# Side-chain swaps in a nanobody against a biotin carboxyl carrier protein

Target, the biotin carboxyl carrier protein of Prauserella acetyl-CoA carboxylase: MATIKATMPGVFYRCPSPGAEPYVAEGSDVSEGQTIALIEVMKTFNEVKAEVSGTVTKFLIADGDEVSMGQDIMEVDGA

Starting nanobody: QVQLVESGGGLVQAGDSLRLSCAASGRTGNTKEMGWFRQAPGKERERVASIILYIDDTDYADSVKGRFTISRDNAKRTLYLQMNTLKPEDTAVYYCAAETIGGEEYWGQGTQVTVSS

Predicted starting complex, target first:
Amino acid sequence: MATIKATMPGVFYRCPSPGAEPYVAEGSDVSEGQTIALIEVMKTFNEVKAEVSGTVTKFLIADGDEVSMGQDIMEVDGA
Amino acid sequence: QVQLVESGGGLVQAGDSLRLSCAASGRTGNTKEMGWFRQAPGKERERVASIILYIDDTDYADSVKGRFTISRDNAKRTLYLQMNTLKPEDTAVYYCAAETIGGEEYWGQGTQVTVSS
Repeated sequence: MATIKATMPGVFYRCPSPGAEPYVAEGSDVSEGQTIALIEVMKTFNEVKAEVSGTVTKFLIADGDEVSMGQDIMEVDGA
Repeated sequence: QVQLVESGGGLVQAGDSLRLSCAASGRTGNTKEMGWFRQAPGKERERVASIILYIDDTDYADSVKGRFTISRDNAKRTLYLQMNTLKPEDTAVYYCAAETIGGEEYWGQGTQVTVSS
């Protein structure tokens, strides 16, 4: 069990735009380097990339919530 | 990949209102920002209004504040520009534009708005 961490402080979003499908869903696979979320800082939207490969088990942050640098945002199993 | 088609332009008198529409089609799921631009004869193209979709953050050129309103209908994938209290100085070709998360830009072909005194 590994976690993916926020790379900067800001507002967390799972989808590339409002109403779009999430980048990844709980229960689906992710590959290292795959975009999994956005963090918005001062109106700039920054992609968050998976640091490991595996199966997404749980998102730890809700859409629209603030995150701190280094905060766990997603659990990944089978890495 | 994204196609934008403007409509609603025309010839009106000063003081009138018009509503422009911009229909978006194609692969719109990663659009970050949309906006309206205009270009009058002999002038540079200028931003009129814009909206950052995730946060509904709108911005307007000083020359149109209080008169123009940008809005959108996500179900119809349509961007609007409500133009009230039109002035001859608003005469221009109006363009719809979209920018993706990755910075790719898409533009419509434009719709003419002409305001007579």

The site on the target combines strand residues Y13, L38, E40 and F45 with loop residues C15, P16, S17, P18, A20, Y23 and K43. Numbering runs sequentially along each chain, not by an antibody scheme. All structures and outcomes here are model predictions, and none is an experimental measurement.

## CDR2 against the target's Y13, K43 and F45

The first swap is I55L, where the binder's isoleucine only grazes target Y13, K43 and F45. The variant's predicted affinity is higher than that of the starting nanobody. L55 settles against K43 and F45, probably because leucine branches farther from the backbone and fits this surface better. A backbone hydrogen bond to target S17 also shifts from binder G29 to T31. This becomes the working design.

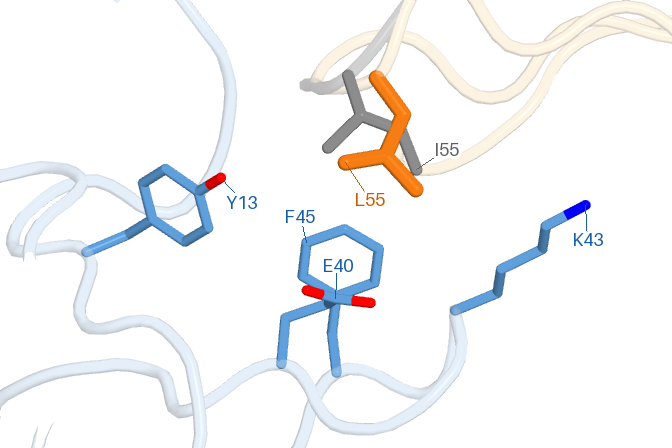
I55L beside target Y13, E40, K43 and F45, with the old side chain gray, the new one orange and the target's residues blue. Each close-up shows one of several predicted models, with close polar atoms joined by dashes; the text follows the consensus of the predictions, so the two can differ.

Y54I replaces a tyrosine that lies against target Y13, C15, S17, P18 and F45 and hydrogen-bonds to the C15 backbone. With it in place, the binder is predicted to roughly match the working design. I54 loses C15, reaches P16 and keeps the rest, which suggests the hydrogen bond is dispensable here. Y54 stays.

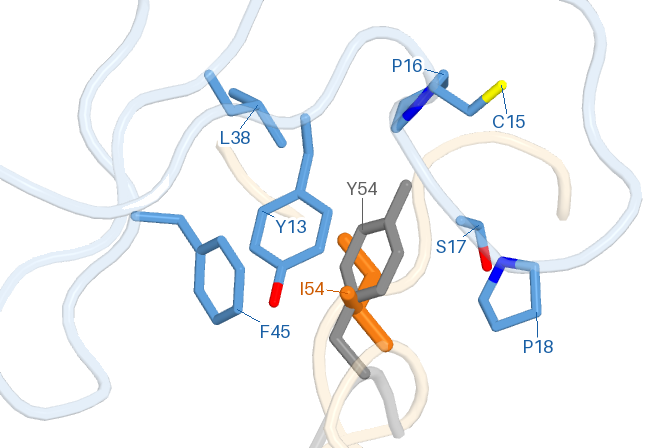
Y54I with target Y13, C15, P16, S17, P18, L38 and F45.

D57W changes an aspartate that rests against target K43 and forms a salt bridge with it. Predicted binding strength is far lower than for the working design. The model cannot place the variant reliably, plausibly because a bulky, neutral indole cannot pair with lysine as a carboxylate does. D57 stays.

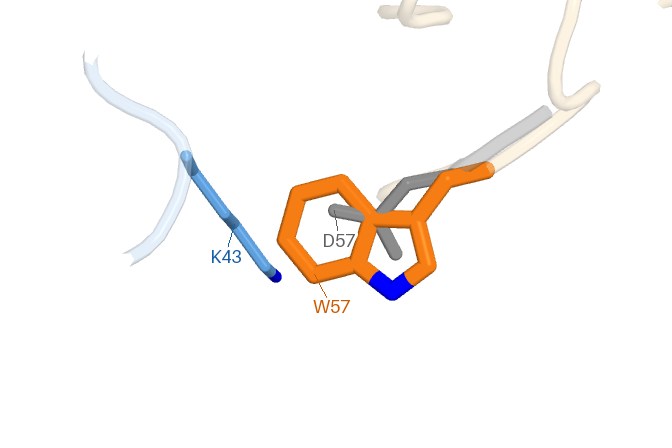
D57W near target K43, with the variant laid onto the earlier design's pose.

## CDR1 and CDR3 around the target's P16

In N30Y+I101L, the CDR1 asparagine only brushes target P16 and S17, while the CDR3 isoleucine sits on L38 and F45. Computed affinity following the pair turns out higher. Y30 lies against target P16 and Y23, and L101 adds P16 to the old contacts. Proline rings make good partners for aromatic and aliphatic side chains, so either swap could be responsible. Both enter the working design.

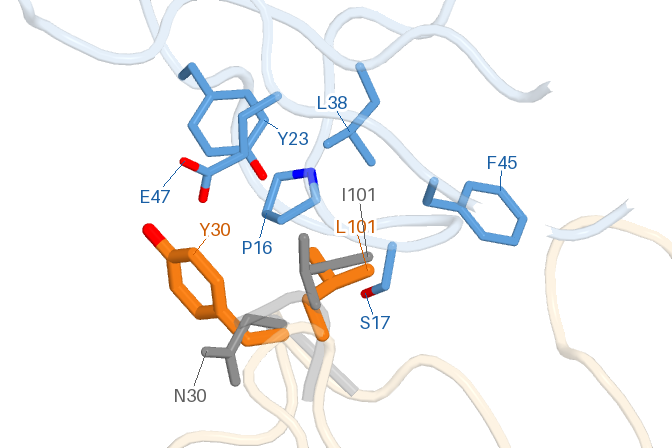
N30Y+I101L with target P16, S17, Y23, L38, F45 and E47.

## CDR2 beside the target's E40

L55F puts an aromatic ring in place of a leucine that now touches target E40, K43 and F45. The variant's predicted affinity is far below the working design's. No dependable pose emerges, and the rigid ring may be too large for the space. The swap is dropped.

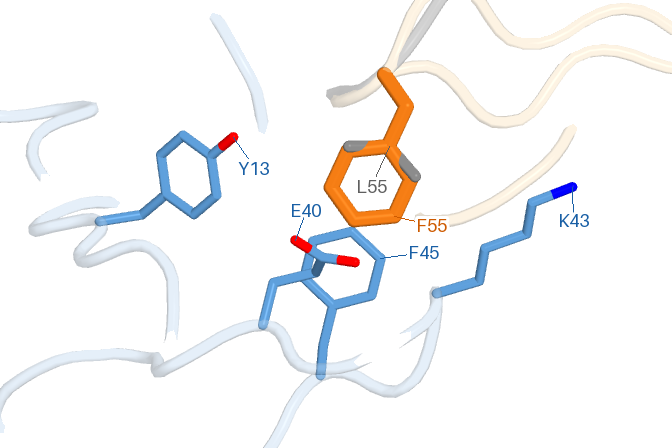
L55F superimposed on the earlier design's pose, with target Y13, E40, K43 and F45.

L55Y replaces the same leucine with a ring bearing a hydroxyl, next to the target's charged E40 and K43. This binder is expected to underperform the working design by a wide margin. Its placement is also uncertain, so a possible hydrogen bond apparently does not offset the bulk. L55 remains.

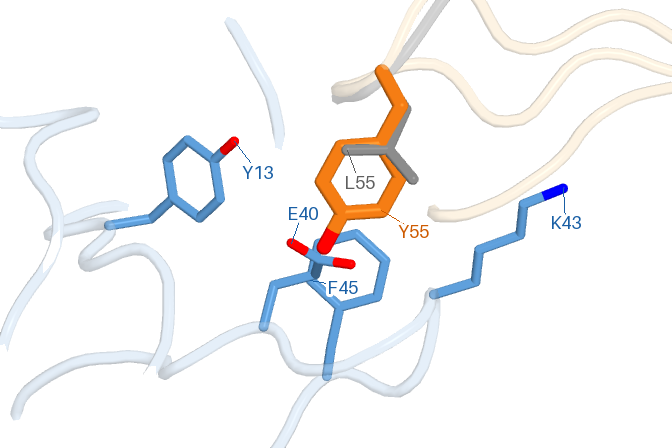
L55Y superimposed on the earlier design's pose, with target Y13, E40, K43 and F45.

## CDR1 and CDR2 between the target's S17 and F45

T31Y+K32S alters a threonine in light contact with target P16 and S17 and a lysine lying on F45. Modelled binding seems much weaker than for the working design. Y31 merely skims S17, and S32 has no lasting contact. Binder Y30 gains target A20, but G29 loses the backbone-to-backbone hydrogen bond it makes with S17 in the working design. Either that loss or the uncovering of F45 could matter, and the swaps cannot be separated. Neither is kept.

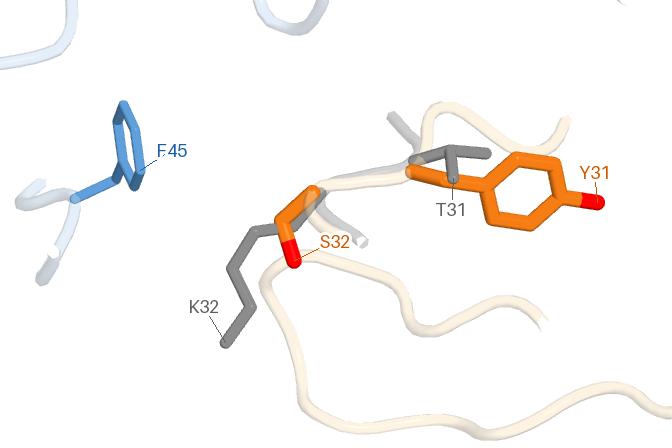
T31Y+K32S with target F45.

I52R changes an isoleucine nestled against target K43 and F45. Predicted affinity turns out far lower. The model finds no convincing arrangement, probably because arginine puts a long, positive side chain beside a lysine and gives up a compact hydrophobic contact. I52 stays.

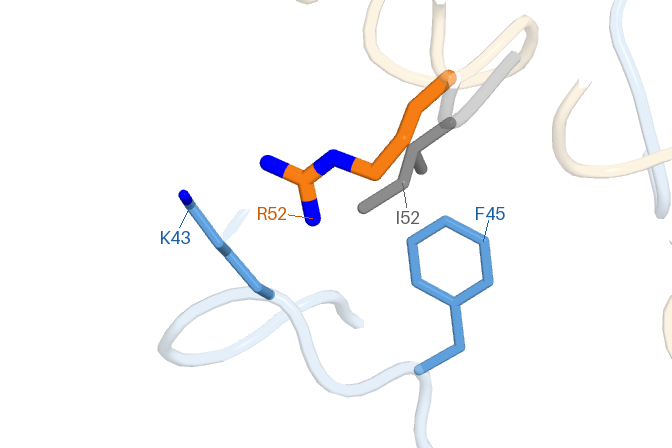
I52R with target K43 and F45.

L53K replaces a leucine resting on target P18. Compared with the working design, the variant has much lower computed affinity. Its pose is unresolved, but a flexible, charged lysine is likely a poorer cover for the proline ring. L53 stays.

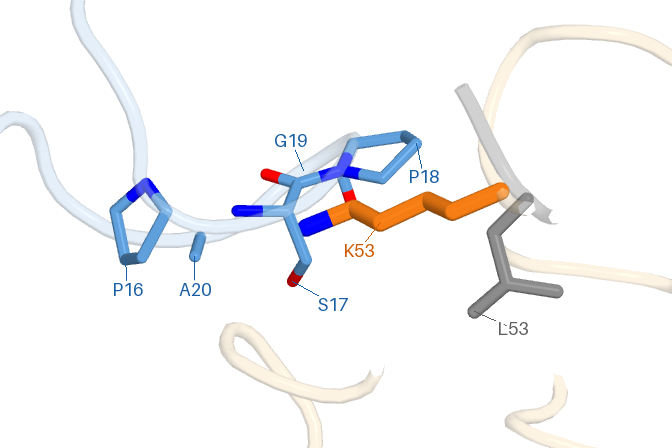
L53K on the earlier design's pose, beside target P16, S17, P18, G19 and A20.

G29V+L55N changes the glycine whose backbone hydrogen-bonds to target S17 and the leucine against E40, K43 and F45. With both in place, the binder is predicted to fall far short of the working design. There is no trustworthy pose. Valine may strain CDR1, asparagine removes hydrophobic surface, and either could be the cause. Both are discarded.

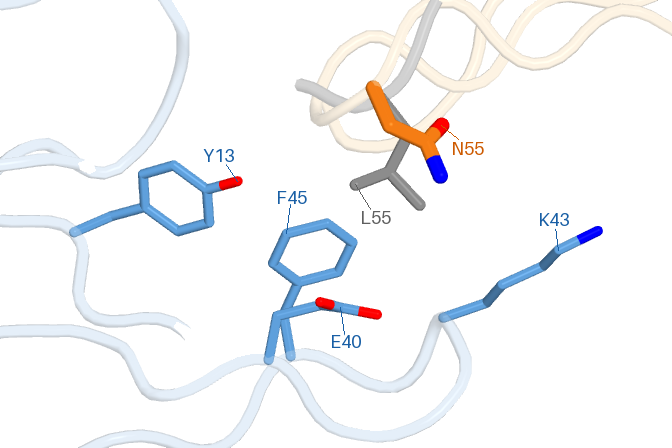
L55N from this pair on the earlier design's pose, with target Y13, E40, K43 and F45.

## CDR2 and CDR3 over the target's Y13, P16 and L38

Y54I+L101I replaces the tyrosine spanning target Y13, C15, S17, P18 and F45, along with the leucine on P16, L38 and F45. Predicted binding strength is far below the working design's, and the model settles on no clear complex. This is surprising, since the variant differs from the earlier, neutral Y54I design only by having Y30. The contacts do not explain it, and the pair is dropped.

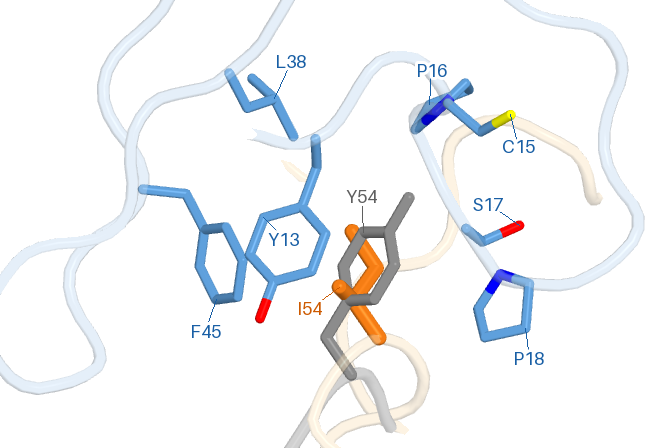
Y54I from this pair, with target Y13, C15, P16, S17, P18, L38 and F45.

Y54L replaces that same tyrosine, including its hydrogen bond to the target's C15 backbone. Modelled affinity following the swap turns out higher. L54 touches Y13, P16, S17, P18 and F45, and binder L55 now reaches Y13 too, although G29 loses its backbone-to-backbone bond with S17. Isoleucine touched the same residues without a gain in an earlier background, so leucine's shape may matter as well as its hydrophobicity. Y54L joins the working design.

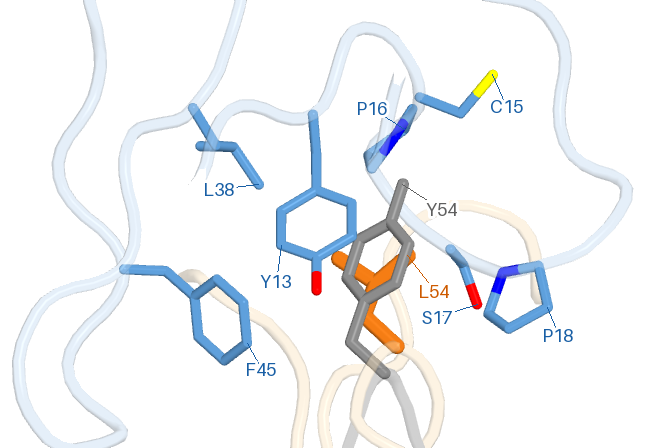
Y54L with target Y13, C15, P16, S17, P18, L38 and F45.

L55Y comes up again, now beside L54, replacing a leucine that contacts target Y13, E40, K43 and F45. The variant's expected affinity is far lower than the working design's. It cannot be placed with confidence, so a smaller neighbor apparently does not make room for the ring. L55 is retained.

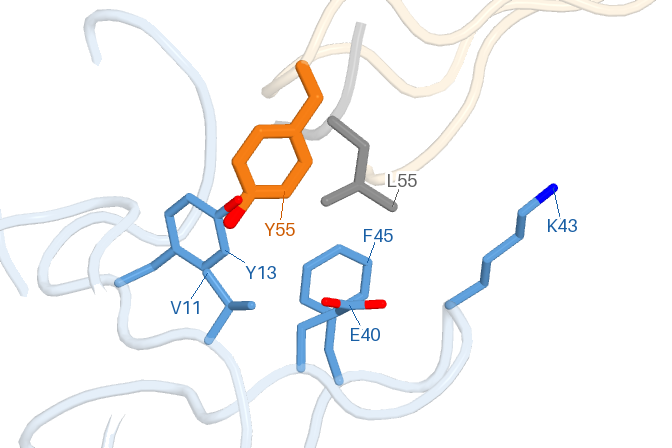
L55Y laid onto the earlier design's pose, with target V11, Y13, E40, K43 and F45.

## The three CDRs along the target's P16–P18 loop

G29V alone changes a glycine that now only brushes target P16, S17 and A20. The binder is predicted to underperform the working design badly. V29 makes no stable contact, and binder T31 loses its backbone hydrogen bond to S17. Glycine probably permits a CDR1 shape that β-branched valine resists. G29 stays.

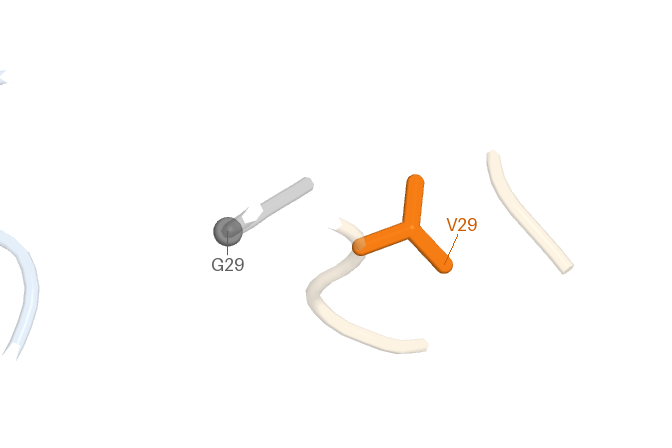
G29V with the old binder laid onto the new pose, and no target residue close enough to be drawn.

L54I+L101F changes the leucine on target Y13, P16, S17, P18 and F45 and the one on P16, L38 and F45. Computed binding seems far weaker than for the working design. Without a reliable pose, neither the altered branching at 54 nor the ring at 101 can be singled out. Both leucines stay.

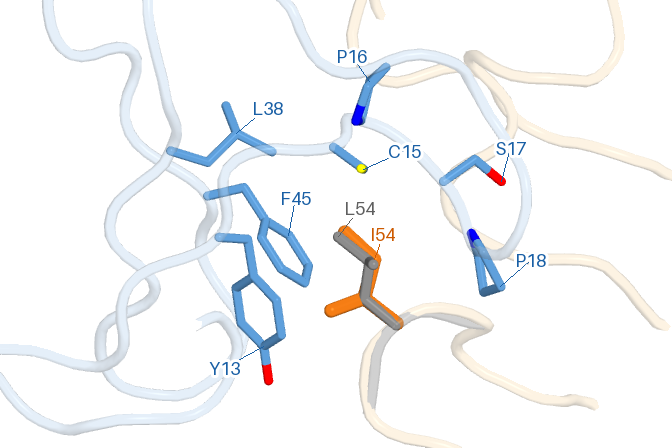
L54I from this pair on the earlier design's pose, with target Y13, C15, P16, S17, P18, L38 and F45.

L101W enlarges that CDR3 leucine on target P16, L38 and F45. Predicted affinity turns out much lower. W101 still touches L38 and F45 and hydrogen-bonds to the P16 backbone, and binder D57 gains contact with K43. However, binder K32 loses F45 and I52 loses K43, suggesting that the indole unsettles the rest of the interface. L101 stays.

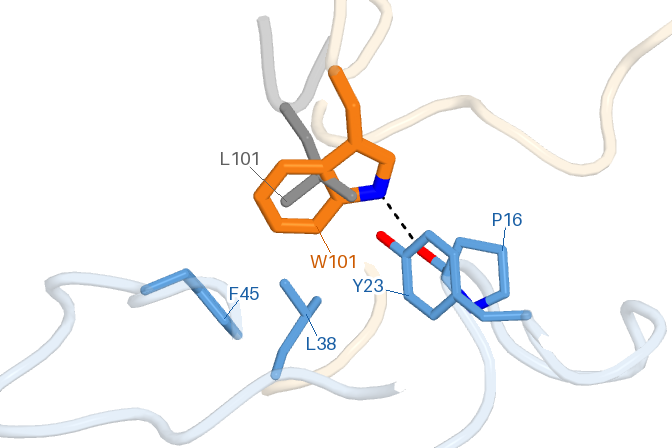
L101W with target P16, Y23, L38 and F45.

T31F+L53T replaces the threonine whose backbone bonds to target S17 and the leucine on P18. The variant's predicted affinity is far below the working design's. Its position is uncertain. Phenylalanine may crowd the loop, or threonine may be too short to cover P18. Neither is adopted.

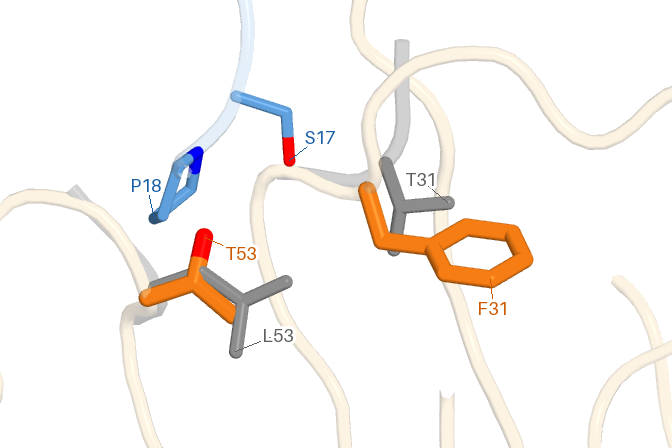
T31F+L53T on the earlier design's pose, with target S17 and P18.

## The whole interface

The best design overall carries N30Y+Y54L+L55's original swap I55L+I101L. It is predicted to bind far better than the start, with moderate confidence in the modelled interface.

Its sequence: QVQLVESGGGLVQAGDSLRLSCAASGRTGYTKEMGWFRQAPGKERERVASIILLLDDTDYADSVKGRFTISRDNAKRTLYLQMNTLKPEDTAVYYCAAETLGGEEYWGQGTQVTVSS

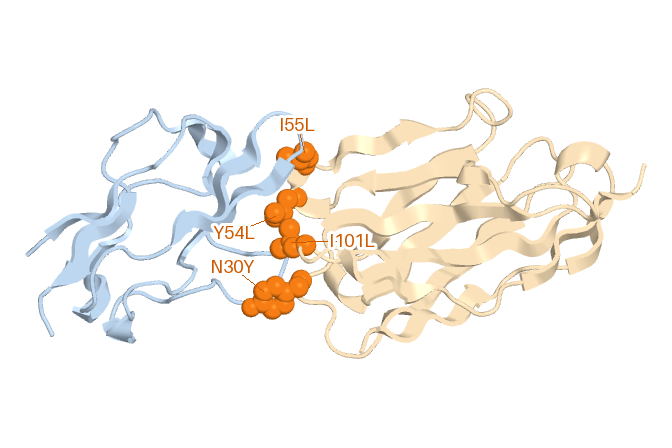
The final complex, with the target pale blue, the binder pale orange and side chains that differ from the start as orange spheres.

The predictions favor medium-sized aliphatic side chains around the target's F45: leucine at binder positions 54, 55 and 101, and isoleucine at 52. Together these also cover target Y13, P16, L38 and K43, while binder K32 adds to the cover on F45. At the edges, they favor binder L53 on target P18 and D57 paired with K43. In CDR1, they favor glycine at 29, a T31 backbone bond to target S17, and Y30 against P16 and Y23, though Y30's gain was never separated from L101's.

The predictions argue against aromatic rings at binder position 55, tryptophan at 57 or 101, positive charges at 52 or 53, and valine at 29. On this target, well-fitted nonpolar contact appears to count for more than extra bulk or an individual side-chain hydrogen bond.